# A minibinder for the strand face of holo-[acyl-carrier-protein] synthase

The binder covers a face of bacterial holo-[acyl-carrier-protein] synthase built from beta strands, where small and hydrophobic side chains lie among polar ones. All structures and binding outcomes here are computed, with no experimental measurement behind them.

Target sequence: MILGLGIDLCDVRRMRRQLDNDPDGFAGAVFKPAEIAYCNSKHRPAEHFAARFAAKEAVVKALSAAGGEGSFWQDIEIIRTADGQPRVELGGRLRELADGLGAAGIHLSITHTDDMAAAVAVVEGAVEGPT

Starting binder, 91 residues: SRKELEAKLAKALKEIFKDFIQGDIDDETASRLAKEIAKDLAEVFEGYPNITVELPARDPKDPGKIKIIVIRFHKDENGNIDIDVEVEEEN

A model of the two together, with the target as the first chain:
């Protein structure tokens, strides 16, 4: 059963400007240290920061449609498996929300161009029948 | 087929990106982003051939206004999954 779907787009140029204007404050407020290290290791860091921001927003939307709570970004870590596939780790109140919804998994797709990042998150619950 | 669902999903996502979430994204960028995401997610939606998903979105021209994007997956007469996208306005 699909419990929720979230979609978000993040302008890479706007992200670059935000990172340039407040490089330690903005990144530290939104991203975890491992995410910052990962994005900064890339040839074009702003694209990867934008992708992770879009992913965090998509996950929040998929779980609750409740955009008003503010600090969920630090409850979400976007990690990369050995296969290169992005995965989501949840903590804090957002993990409690996902458990309360009966979430069994979160599917995440992230991609970007030079100018725009996009992410889609699909929250899946316990399934009766589609198998 | 998986490729047919992937193409329909890419078309639906492109429409959502351009028309309902980001009003100023160009067609080529929307198409490229939608195709990559559809490639990743087609397998997930193949398991749910008859489902409706609602996505709240803020109007990019009026951030205080909320729209509901309704995405319907359903089997057609040939057993293929079709995808319809609608917007419900709060008026």
């Amino acid at each position: 059963m699909i419990l929720g779907l979230g979609i978000d787009l993040c302008d890479v140029r706007r992200m670059r400007r935000q990172l340039d204007n407040d490089p330690d404050g903005f990144a530290g407020a939104v991203f975890k240290p491992a995410e910052i290290a990962y994005c900064n290791s890339k040839h074009r860091p702003a694209e990867h920061f934008a992708a992770r921001f879009a992913a965090k927003e998509a996950v929040v939307k998929a779980l609750s449609a409740a955009g008003g709570e503010g600090s969920f970004w630090q409850d979400i870590e976007i990690i990369r498996t050995a296969d290169g596939q992005p995965r989501v780790e949840l903590g804090g109140r957002l993990r409690e929300l996902a458990d309360g919804l009966g979430a069994a998994g979160i599917h995440l797709s992230i991609t970007h161009t030079d100018d725009m990042a996009a992410a889609v998150a699909v929250v899946e619950g316990a399934v009766e029948g589609p198998t | 087929s998986r490729k047919e669902l992937e193409a329909k999903l890419a078309k639906a996502l492109k429409e959502i990106f351009k028309d309902f979430i980001q009003g100023d994204i160009d067609d080529e960028t929307a198409s490229r982003l939608a195709k990559e995401i559809a490639k990743d997610l087609a397998e997930v939606f193949e398991g749910y051939p008859n489902i409706t998903v609602e996505l709240p979105a803020r109007d990019p021209k009026d951030p205080g206004k909320i729209k509901i994007i309704v995405i319907r997956f359903h089997k057609d007469e040939n057993g293929n999954i079709d995808i319809d996208v609608e917007v419900e306005e709060e008026n």

Mutations always refer to the binder, and each design is made from the best design so far.

## The second helix and neighboring loops

The first design is I21Q+E36D+F45L, and the predicted verdict is strongly destabilizing for binding. Originally, binder I21 meets target I7, E36 meets target T111, and F45 meets target I2 and V122. The variant cannot be placed reliably. Reduced hydrophobic contact is a plausible cause, though the mutations cannot be separated.

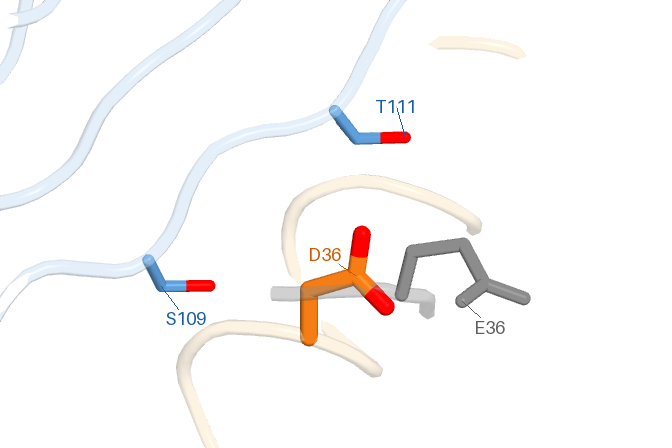
E36D near target S109 and T111, with the old side chain gray, the new one orange and target residues blue. Dashes in these pictures mark polar contacts in a single prediction; a bond that most other predictions lack is treated as absent in the text.

Scoring of Q22Y+L33E+E36L+I37Q places its predicted binding far below the starting design, with no dependable pose. Binder L33 and I37 normally cover the patch around target T111 and A118. Charged or polar replacements probably pay for shedding water there.

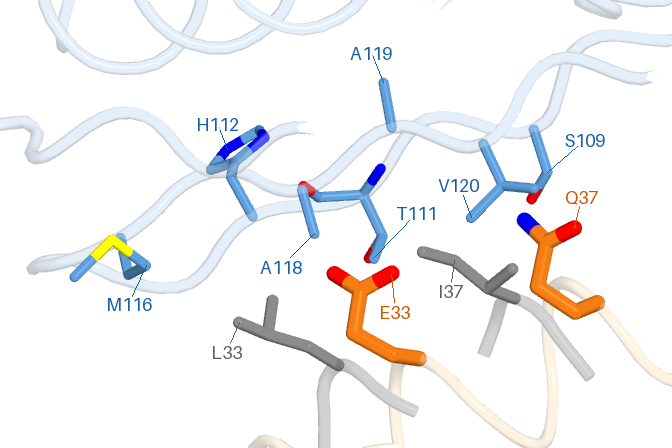
I37Q and L33E overlaid on the earlier pose, near target T111, M116, A118 and V120.

Let's talk about Q22D+I25V+Y48E. It hurts predicted binding. Binder D22 trades contact with target L9 for a salt bridge to R14, and V25 rests against target M116. Binder E48 keeps the tyrosine's hydrogen bond to the target M1 backbone but loses E124 and P130. An acid is probably a poor neighbor for E124.

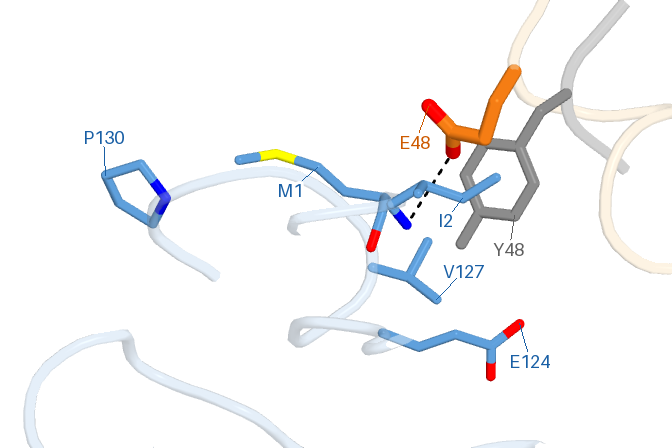
Y48E beside target M1, I2, E124 and P130.

The binder next receives F17Y+D40F. The predicted outcome is a steep decline, leaving the pose uncertain. Tyrosine adds a hydroxyl where binder F17 meets hydrophobic target I7, L9 and A118. Phenylalanine cannot make binder D40's hydrogen bond to target S109. Either could be costly.

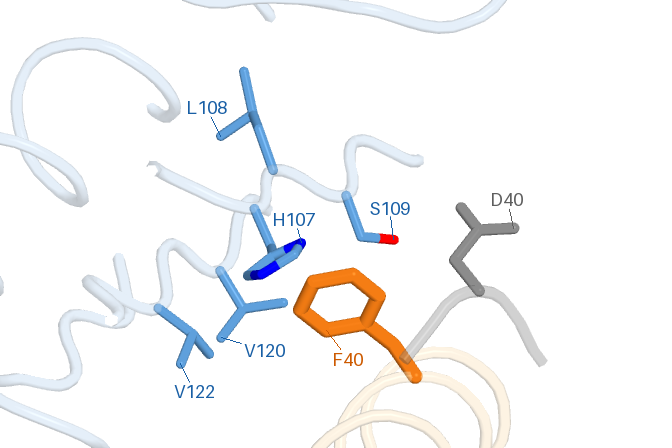
D40F near target H107, S109 and V120.

For L41D+Y48S, the computed verdict is strongly destabilizing, and no reliable pose emerges. Binder L41 lies against target S109 and V120, where an aspartate would likely bury a charge. Serine also offers little of the surface that binder Y48 spreads over the target's chain ends.

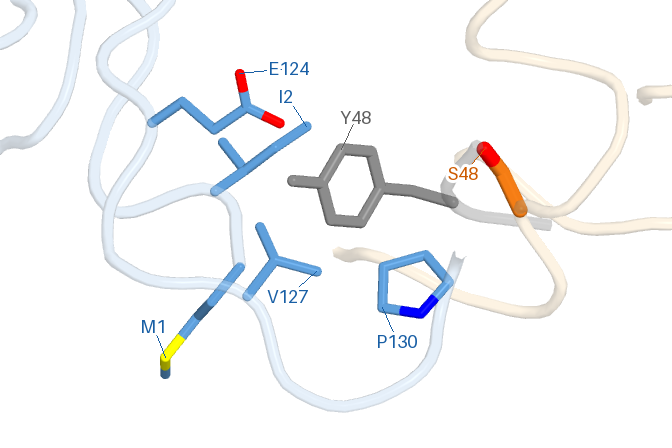
Y48S overlaid on the earlier pose, near target M1, I2, E124 and P130.

Scoring puts I25E+I37V+F45H+G47N far below the best design so far in predicted binding, without a trustworthy pose. Binder I25 and G47 only graze the target, so the likelier causes are a shorter side chain over target A118 through V120 and a more polar ring beside target I2 and V122.

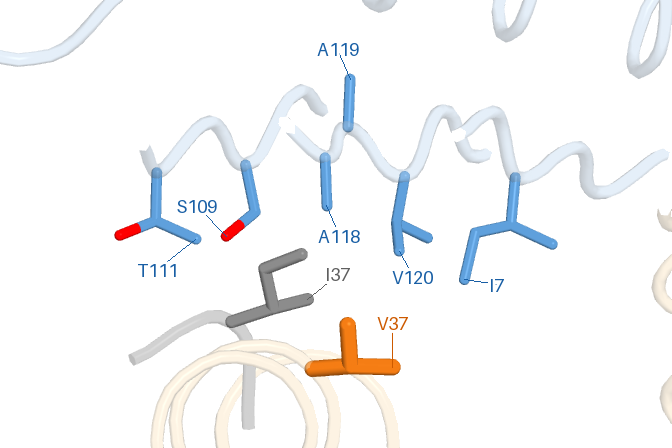
I37V near target S109, T111 and A118 through V120.

Consider R32Y+L33I+Y48N. It weakens predicted binding. Binder Y32 contacts target T111 and T113, and N48 hydrogen bonds to target M1, I2 and E124. However, binder I33 keeps M116 and A118 while losing target T111 through T113, and binder F17 and I37 also shed contacts. Branching near the backbone may fit position 33 poorly.

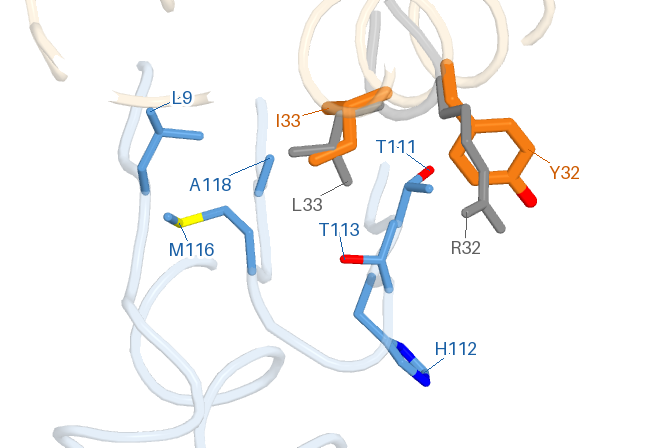
L33I and R32Y near target T111 through T113, M116 and A118.

## Both helices and the first strand

The binder is changed by F17I+I51F, and predicted binding declines. Binder I17 retains target L9 but loses I7 and A118, suggesting too little reach. Binder F51 still meets target I2, while binder Y48 loses its hydrogen bond to the M1 backbone.

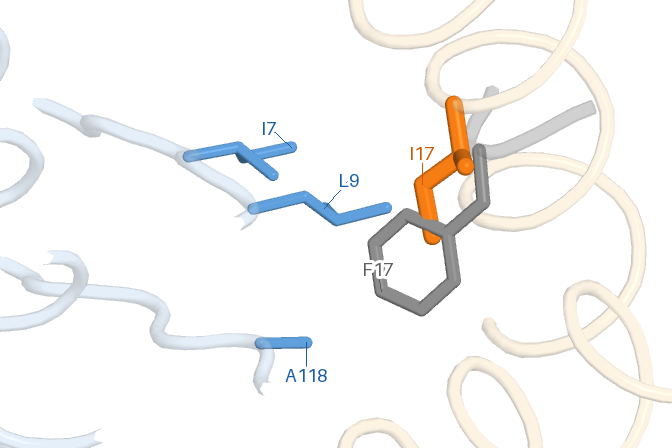
F17I near target I7, L9 and A118.

The predicted verdict on I25V+L33W is strongly destabilizing, with no convincing pose. Binder V25 appeared earlier in a design that still docked, which casts suspicion on the tryptophan. It may be too bulky for leucine's place between target T111 and M116.

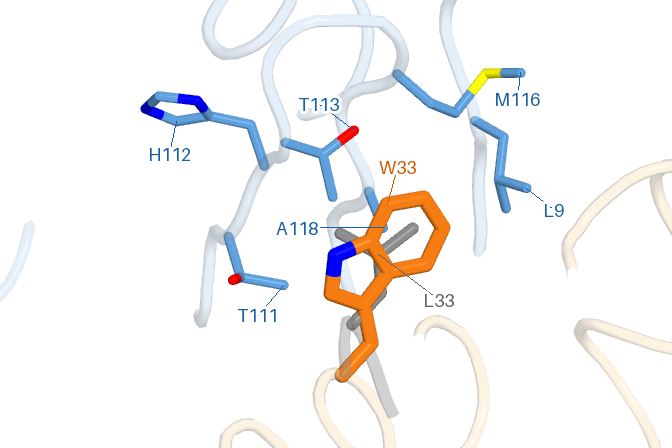
L33W near target T111 through T113, M116 and A118.

Scoring of I37L+L55M+F73Y places its predicted binding above the starting design, making it the best design so far. Binder L37 keeps the isoleucine's contacts and adds target I110. Where leucine met only target I7, binder M55 also reaches L5, G6 and K61, as a longer, flexible chain might. Binder Y73 makes no lasting contact, and F45 loses target I2 and V122. All three mutations carry forward, their individual effects unresolved.

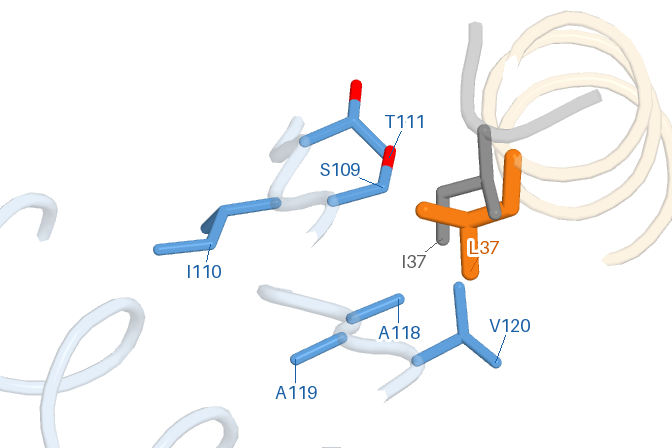
I37L near target S109 through T111 and A118 through V120.

Take L33S+M55I. It severely hurts predicted binding, and the pose becomes unreliable. Serine would leave much of the patch around target M116 uncovered, while isoleucine probably cannot match the reach of binder M55 from target L5 to K61.

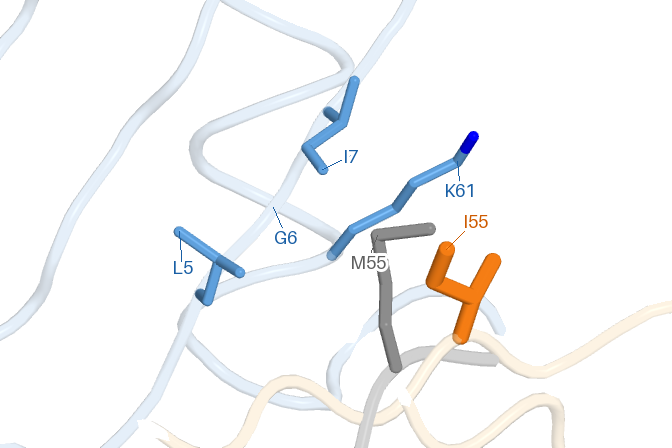
M55I overlaid on the earlier pose, near target L5, G6, I7 and K61.

The next change is F17V+L37F+Y48R, and the predicted outcome is a large decline. Binder V17 loses target I7, as do binder L13 and I16. Binder F37 loses target S109 and I110, perhaps because a rigid ring sits differently from leucine. Binder R48 forms a salt bridge with target E124 but gives up M1.

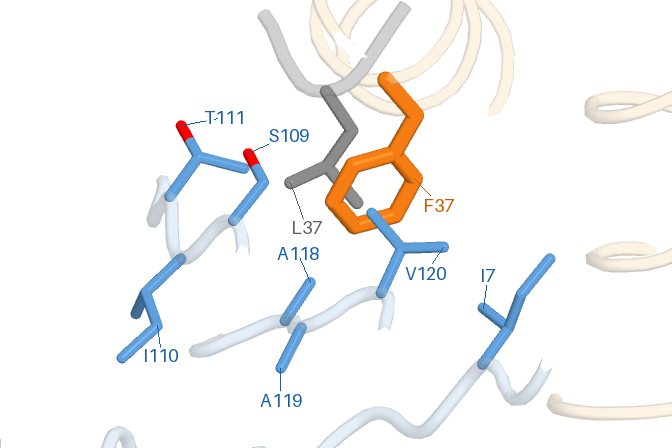
L37F near target S109 through T111 and A118 through V120.

For Q22F+G47D+Y48T, the modelled verdict is strongly destabilizing. Binder residue 22 shifts from target M116 to L9, and D47 has no stable partner. Binder T48 keeps target I2 but loses M1 and the E124 hydrogen bond, suggesting that threonine is too short to serve both.

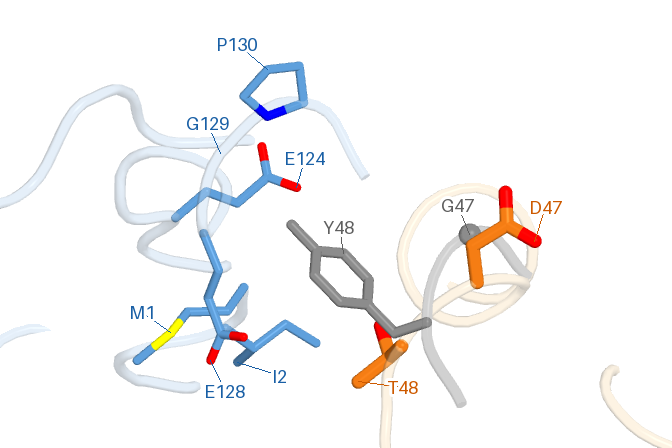
Y48T and G47D near target M1, I2, E124 and P130.

Scoring of F17M+P49N places its predicted binding above the best design so far, and both mutations are kept. Binder M17 holds target I7 and L9, as the phenylalanine did, and N49 just brushes target P130. Binder L41 and F45 gain target L5, while I16 loses target I7, and I25 and T29 lose M116. These exchanges do not clearly explain the gain.

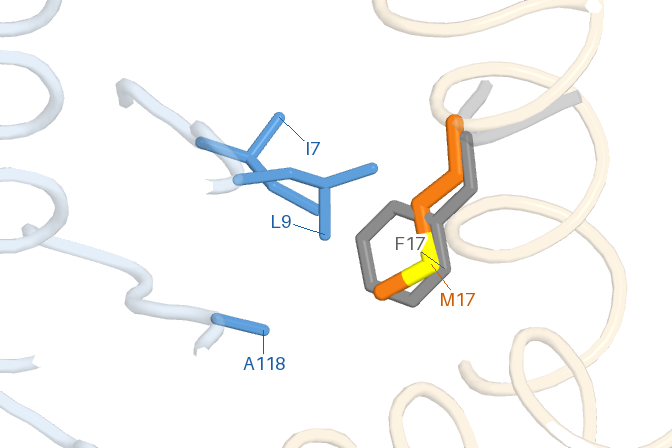
F17M near target I7, L9 and A118.

Let's look at L33G+E36Q+V53I. It greatly weakens predicted binding and yields no dependable pose. Glycine removes the side chain covering target T111 through T113, M116 and A118, and may loosen the helix. That seems more disruptive than the conservative swaps at binder E36, beside target T111, and V53, beside target I2, G4 and L5.

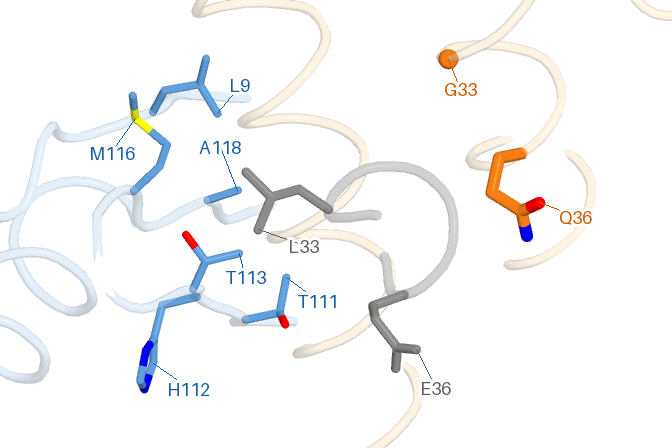
L33G and E36Q overlaid on the earlier pose, near target T111, M116 and A118.

The binder then receives D19N+G23P+N50D+A57T. The predicted outcome is an improvement, and all four mutations are kept. Only binder T57 makes steady contact among them, resting against target K61 and forming a hydrogen bond that alanine's side chain cannot. Elsewhere, binder I21 gains target D8, T29 regains M116 and I66 gains A66, while V53 loses L5 and P56 loses K61. The new bond may help, but no design tests it alone.

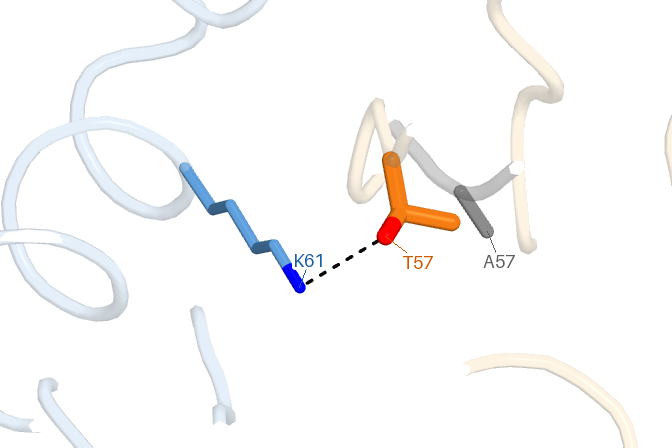
A57T beside target K61.

## The whole interface

The best design overall combines F17M+D19N+G23P+I37L+P49N+N50D+L55M+A57T+F73Y. It is predicted to bind far better than the starting design, with a confidently modelled interface.

Final binder: SRKELEAKLAKALKEIMKNFIQPDIDDETASRLAKELAKDLAEVFEGYNDITVEMPTRDPKDPGKIKIIVIRYHKDENGNIDIDVEVEEEN

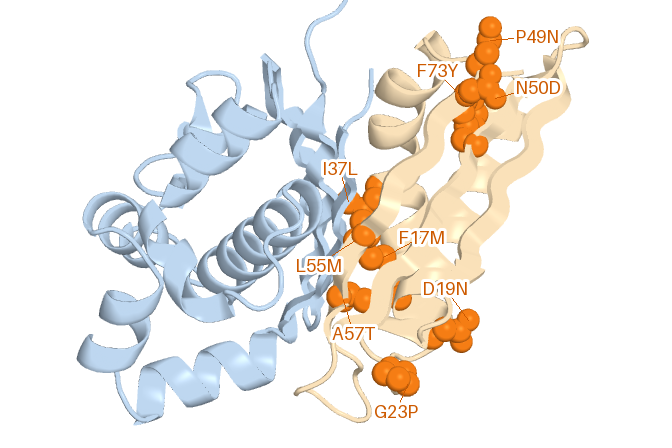
The final complex, with the target pale blue, the binder pale orange and side chains that differ from the start shown as orange spheres.

The predictions favor medium-sized hydrophobic side chains across this face, although every preference is inferred from combined mutations. Binder L33 and L37 cover the target strands around T111 and A118, with L41 over target L5 and V120. Flexible methionines suit binder position 17, against target I7 and L9, and position 55, along target L5 through I7 and K61.

Polar contacts complete the modelled interface: binder D40 with target S109, Y48 with E124, T57 with K61, and R58 with E69. Tyrosine appears to suit position 48 because it combines hydrogen bonding with coverage of target M1 and I2.

The predictions disfavor charged, tiny or bulky replacements for the central leucines, short branched side chains at binder positions 17 and 55, and giving up Y48. A new salt bridge does not rescue the designs that lose hydrophobic contact alongside it.